# Mutational analysis of a nanobody designed against an EF-hand protein

The target was an EF-hand domain-containing protein from Cyanophyceae.

Target sequence: MATEQELRSLFDKLDRDQDGKVSLNDIFLSPGLSTIILLETSTNTPQELLAQSNLDKNDSITYEELKKVVKKAGNLT

Starting nanobody, numbered sequentially along the chain: EVQLVESGGGLVQPGGSLTLSCAASGSDFSSAAMAWYRQAPGKKRELVAGILANGYRIYMDSVKGRFTISRDNAKNSVYLQMNSLRAEDTAVYYCTAVVPLGGPYNYKKYWGQGTLVTVSS

Backbone model:
Amino acid sequence: MATEQELRSLFDKLDRDQDGKVSLNDIFLSPGLSTIILLETSTNTPQELLAQSNLDKNDSITYEELKKVVKKAGNLT
Amino acid sequence: EVQLVESGGGLVQPGGSLTLSCAASGSDFSSAAMAWYRQAPGKKRELVAGILANGYRIYMDSVKGRFTISRDNAKNSVYLQMNSLRAEDTAVYYCTAVVPLGGPYNYKKYWGQGTLVTVSS
């Protein structure tokens, strides 16, 4: 992913308790993360991305899980 | 109504240069992330270069050192300077913007209609 360094940096800032997980709700409250995520994917809205990934806004994910979701959504044809 | 209009595409020889422009209207894009995508026939659309609202620039590996993205917020415009062009750069290039619209989950991605770049002898 072309944005990986910035994406990782912003994710880590949201992981305040350093347990390696951040809720999708908190991710999409962040304009910095949200614009990067949507820029890297073929989806046009956060709701579309969550639906394609079978994720709920209240789910928590790791950085590696987020990276996989974004990479898969960016590789759709 | 938001519109993104690309220009600057054309036919160029290998090793040549082009500058693509994208004029945005219908909203304030100073808080948007802006990017160029491209799609060659029979291939998936791929992110070429992006510029975030904070000025951070991203490039796909194959264009690093050859392409430069820039923005002019006063003109609501983003540019792609393409140097050392190769046949593999032949594609329709699309401008895109991810715009925060206010509040959580309120983001939208907009696409231009595309401008064709052909790199051929």

All structures and binding effects described here were computed rather than measured, and would need to be confirmed by experiment.

## 1. I58->N

The binder mutation I58->N, in CDR2, was predicted to be deleterious. Isoleucine had rested against A2 and T3 at the target's N-terminus, whereas the asparagine variant could not be placed reliably on the target. This patch probably favors a nonpolar partner, and the starting design was retained.

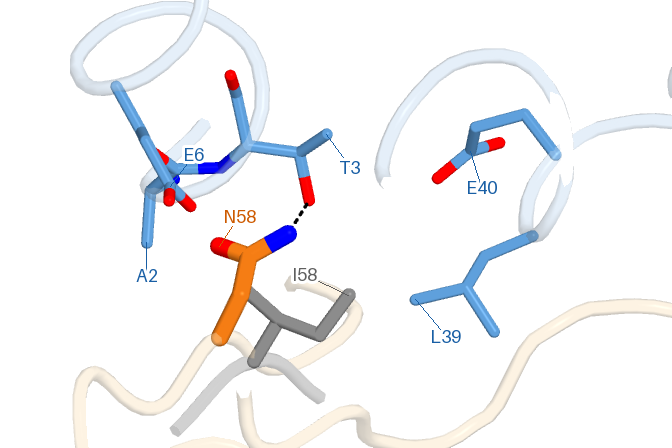
Binder mutation I58->N, with the old side chain in gray, the new one in orange and target residues, including A2 and T3, in blue. Each close-up shows one of several predicted models, with close polar atoms joined by dashes; the discussion ignores those that don't recur across predictions.

## 2. V98->Y

With V98->Y in CDR3, predicted affinity was far lower than for the starting design. Valine had nestled against T35, L38 and L39 on a target helix, and no dependable binding mode emerged with tyrosine. The aromatic ring was probably too large for this space.

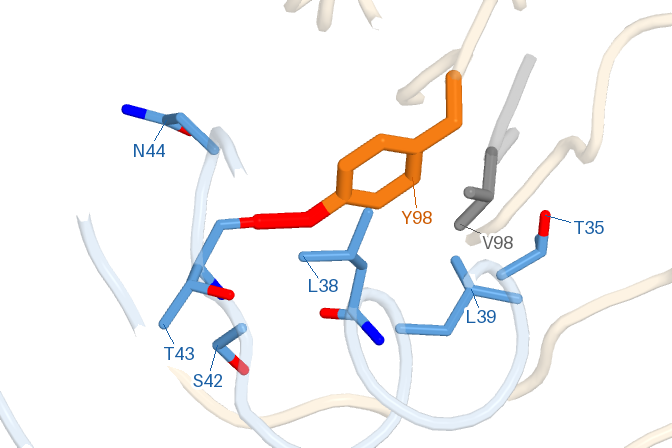
V98->Y beside target residues including T35, L38 and L39.

## 3. Y105->G

The CDR3 mutation Y105->G was predicted to be neutral and was not adopted. Y105 had hydrogen-bonded to target N25, F28 and Q47, the last two through its backbone, and also lay against P46 and K57. Glycine only grazed this region. New contacts elsewhere, from binder A33 to target T35 and L39 and from binder K108 to target T45, may have offset the loss.

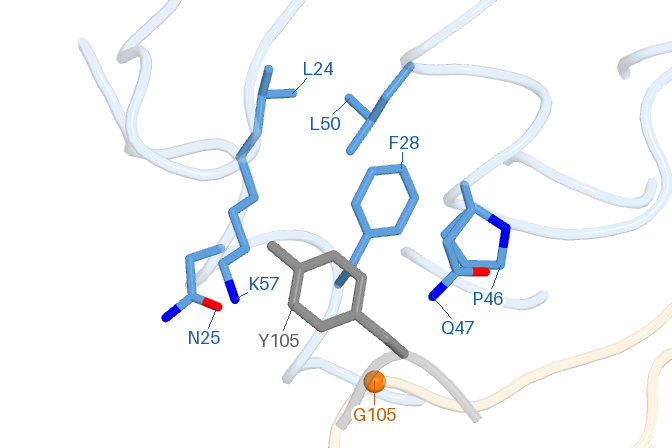
Y105->G with target residues including N25, F28, P46, Q47 and K57.

## 4. K108->R

K108->R, also in CDR3, gave a better predicted binder and became the best design so far. Lysine had only brushed target N44; arginine kept the positive charge and brushed both N44 and T45. Binder A33 also gained contact with target L39, but these small differences did not clearly explain the improvement.

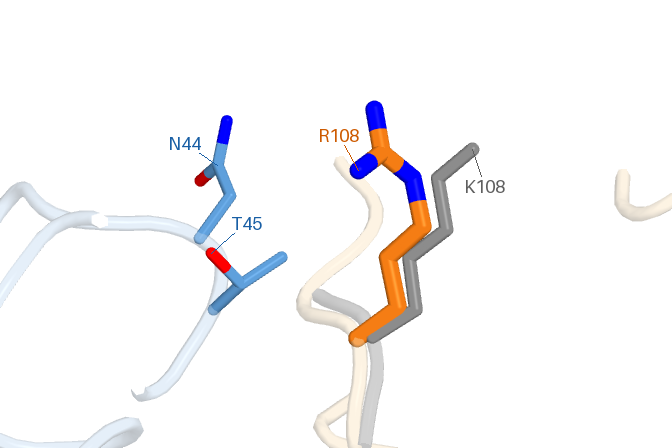
K108->R next to target N44 and T45.

## 5. A35->L + Y56->E

Adding A35->L + Y56->E to the R108 design was predicted to be very harmful. In CDR1, A35 had touched target L39, while Y56 in CDR2 had hydrogen-bonded to target Q5 and leaned on E6. The variant yielded no reliable complex. Leucine may have crowded L39, and glutamate may have been repelled by E6, but this variant could not separate the two effects.

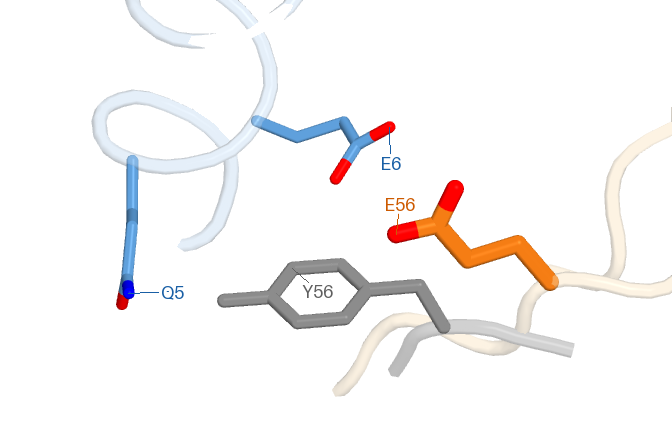
Y56->E alongside target Q5 and E6.

## 6. Y105->G + Y107->W

Predicted affinity was higher with Y105->G + Y107->W than with R108 alone, and both CDR3 mutations were carried forward. Tryptophan preserved the contacts of Y107 with target P31, S34, T35 and P46, and added hydrogen bonds to S34 and the F28 backbone. Glycine again gave up the hydrogen bonds of Y105. Among other shifts, binder L47 met target L39 and binder R108 settled against target T45, while binder P104 left target L29.

The larger indole ring plausibly suited this helical surface. Glycine had been neutral earlier, but tryptophan was never tried alone, so the benefit could be assigned only to the pair.

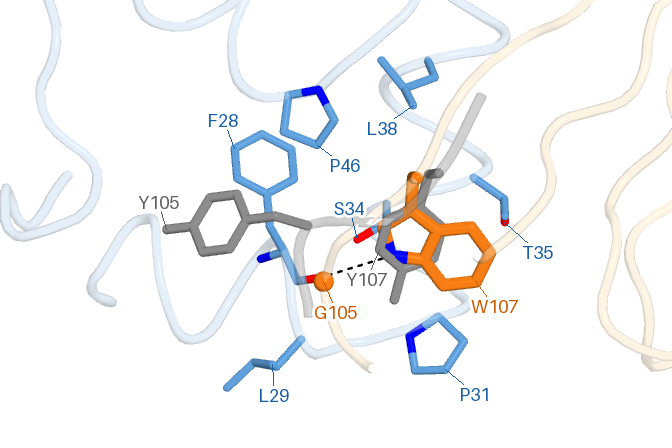
Y105->G + Y107->W with target residues including F28, P31, S34, T35 and P46.

## 7. T96->Y + K109->S

The CDR3 variant T96->Y + K109->S was a much poorer predicted binder than the best design so far. K109 had hydrogen-bonded to the target backbone at L38, T41 and T43, and paired backbone to backbone with N44; T96 had only skimmed target L39. The variant's position on the target was uncertain. Serine is probably too short to reach the same backbone groups, although the bulk of tyrosine could also have been responsible.

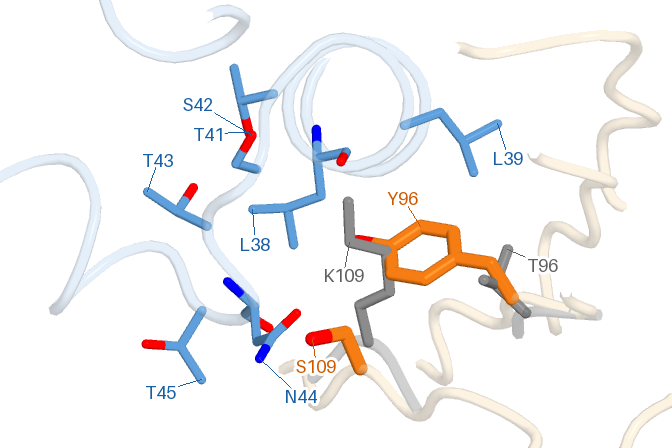
T96->Y + K109->S, overlaid on the earlier design's pose, with target residues including L38, L39, T41, T43 and N44.

## 8. S31->K

S31->K, in CDR1, was predicted to be harmless but offered no advantage and was not kept. Neither side chain engaged the target consistently, so the added charge presumably found no partner.

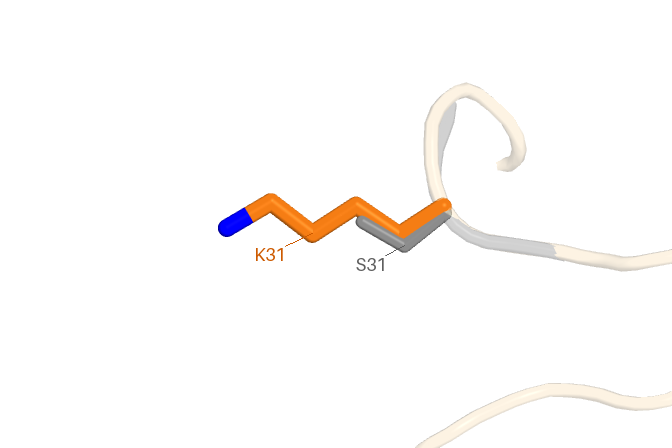
S31->K, with no target residue near enough to be drawn.

## 9. L52->S + V98->H

Together, L52->S + V98->H were predicted to be strongly deleterious. L52 in CDR2 had covered target I36, and V98 had sat against target T35, L38 and L39. With both replaced by more polar residues, no trustworthy bound structure was obtained. Either mutation could have spoiled the match to this largely hydrophobic helix face.

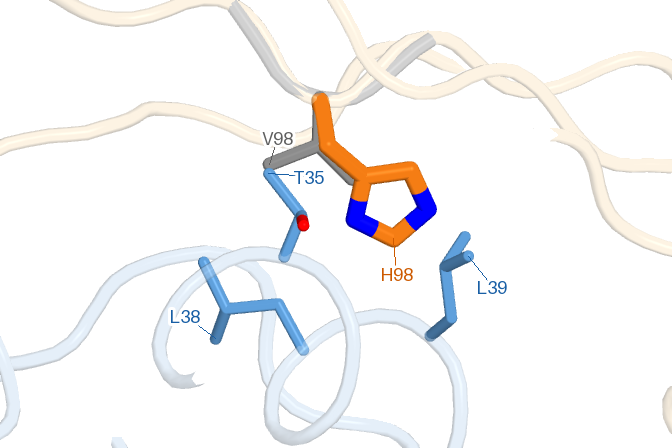
V98->H, overlaid on the earlier design's pose, with target T35, L38 and L39.

## 10. N54->D

Predicted affinity was essentially unchanged by N54->D in CDR2, and the best design so far stood. Neither the amide nor the similarly sized carboxylate made lasting contact with the target, consistent with a position outside the interface.

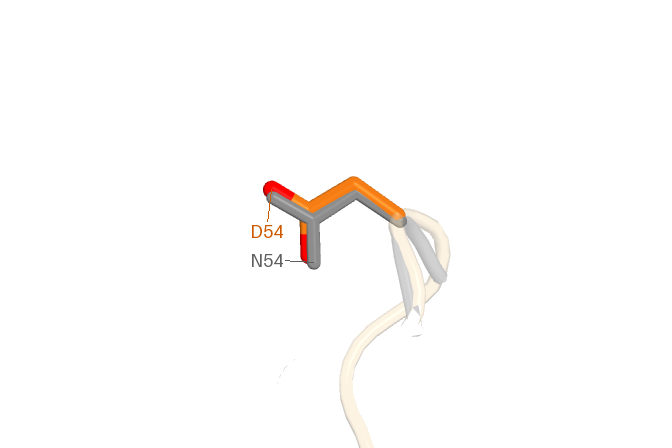
N54->D, with no target residue within drawing distance.

## 11. A35->L

Introduced alone, A35->L made a far poorer predicted binder. Alanine's methyl group had met target L39, whereas the leucine variant had no well-defined placement. Because both residues are nonpolar, size was the likely problem. This mutation could therefore account for the outcome of variant 5, leaving the effect of Y56->E unknown.

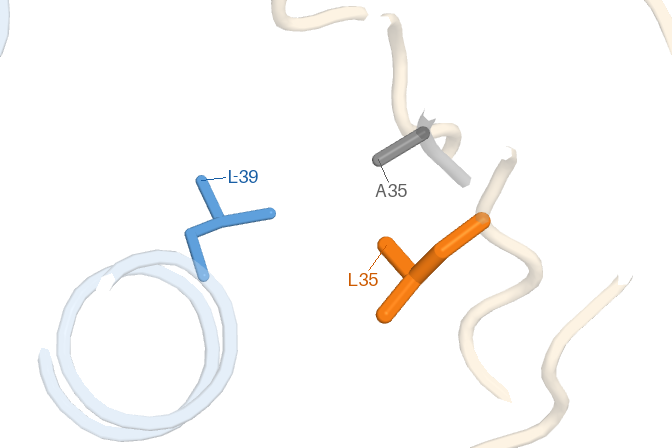
A35->L beside target L39.

## 12. I58->M

I58->M was predicted to be beneficial and joined the best design so far. Isoleucine had by then contacted only target T3, whereas methionine reached M1, A2 and L39. Nearby, binder Y56 gained contact with target A2 and a hydrogen bond to the T3 backbone. The longer, flexible side chain appeared to bridge the target's N-terminus and the helix while, unlike asparagine, remaining nonpolar.

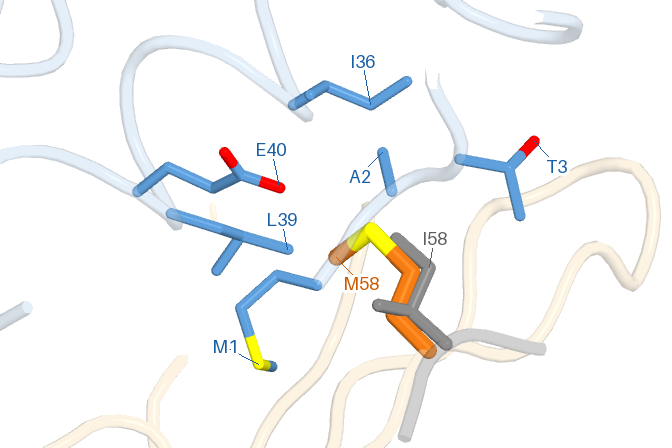
I58->M among target residues including M1, A2, T3 and L39.

## 13. P100->L

In the M58 design, the CDR3 mutation P100->L was predicted to be helpful and was retained. Neither proline nor leucine held a persistent contact with the target in this background, so the contacts did not explain the gain. Releasing proline's backbone constraint may have let the loop adjust.

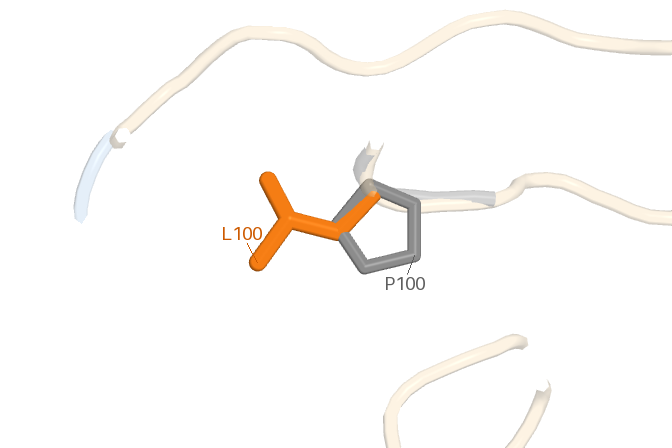
P100->L, with no target residue close enough to show.

## 14. V98->D + G105->I

Predicted affinity was much lower with V98->D + G105->I than for the best design so far. V98 had fitted against target T35, L38 and L39, while G105 had lightly touched target F28, L29 and P46. No credible complex was found for the variant. Burying a carboxylate beside two leucines would be costly, although isoleucine might also have strained the CDR3 loop.

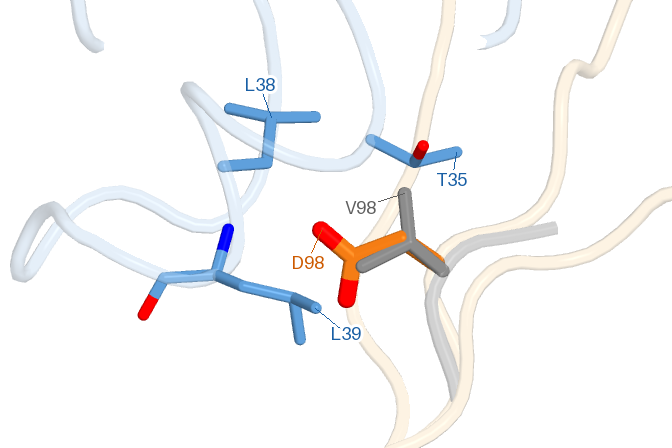
V98->D, overlaid on the earlier design's pose, with target T35, L38 and L39.

## 15. T96->Q

The single CDR3 mutation T96->Q was predicted to be highly deleterious. Like threonine, glutamine made only marginal contact with target L39. However, binder A35 and L47 both lost their hold on L39, and binder Y56 no longer lay against target A2. The longer side chain may have disturbed the fit around L39, as tyrosine may have done in variant 7.

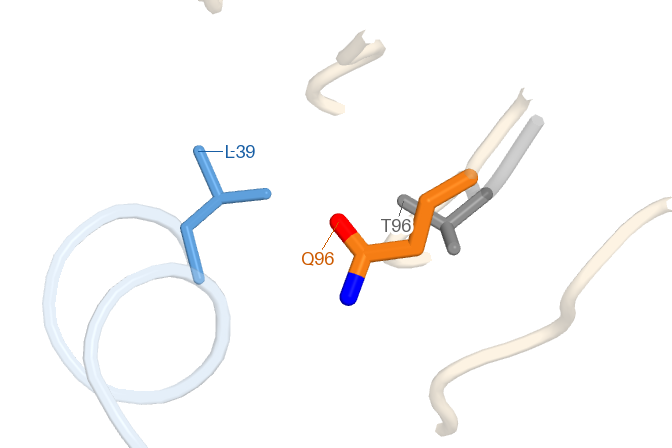
T96->Q near target L39.

## 16. M58->F

M58->F was predicted to be neutral, so methionine stayed. Phenylalanine kept the contacts with target A2 and L39 and exchanged M1 for T3, while binder Y56 lost its contact with A2 and its hydrogen bonds to T3. The site seemed to accept another large nonpolar residue without further gain.

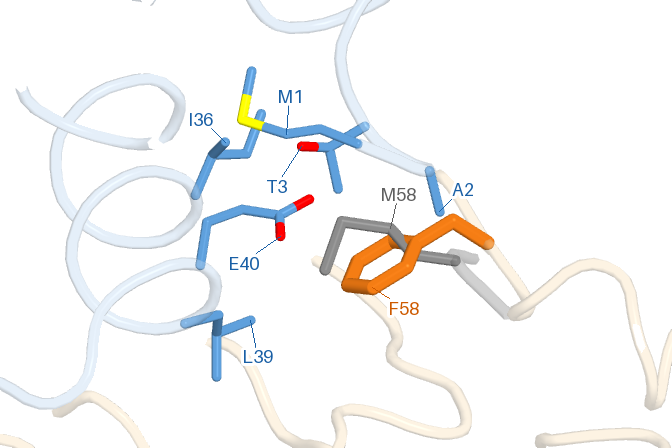
M58->F among target residues including M1, A2, T3 and L39.

## The final design and what the predictions favor

The best design overall carried I58->M + P100->L + Y105->G + Y107->W + K108->R. It was a far better predicted binder than the starting nanobody, with a confidently modelled interface.

Final sequence: EVQLVESGGGLVQPGGSLTLSCAASGSDFSSAAMAWYRQAPGKKRELVAGILANGYRMYMDSVKGRFTISRDNAKNSVYLQMNSLRAEDTAVYYCTAVVLLGGPGNWRKYWGQGTLVTVSS

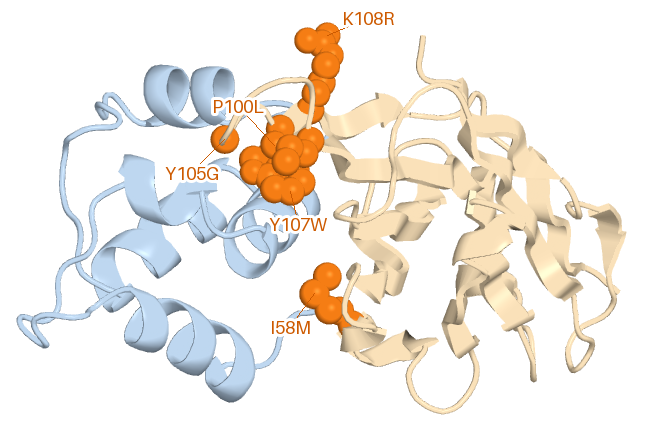
The final complex, with the target in pale blue, the binder in pale orange and the side chains that differ from the start as orange spheres.

The predictions favored a close, nonpolar fit to the target helix bearing T35, I36, L38 and L39. The binder supplied this through a small residue at 35 and a compact hydrophobic one at 98, flanked by Y37, L47 and L52. At binder position 58, methionine or phenylalanine linked target L39 to the N-terminus. In CDR3, tryptophan at 107, paired with glycine at 105, covered the target surface around P31 and S34, while lysine at 109 hydrogen-bonded to the target backbone at the end of the helix. Arginine at 108 and leucine at 100 were also favored, for less evident reasons, and added charge at 31 or 54 made little difference.

The predictions argued against enlarging binder positions 35, 96 or 98, or placing a small polar residue at 58. Polar replacements at 52 and 98 and shortening of K109 also appeared best avoided, although these were tested only in pairs of mutations.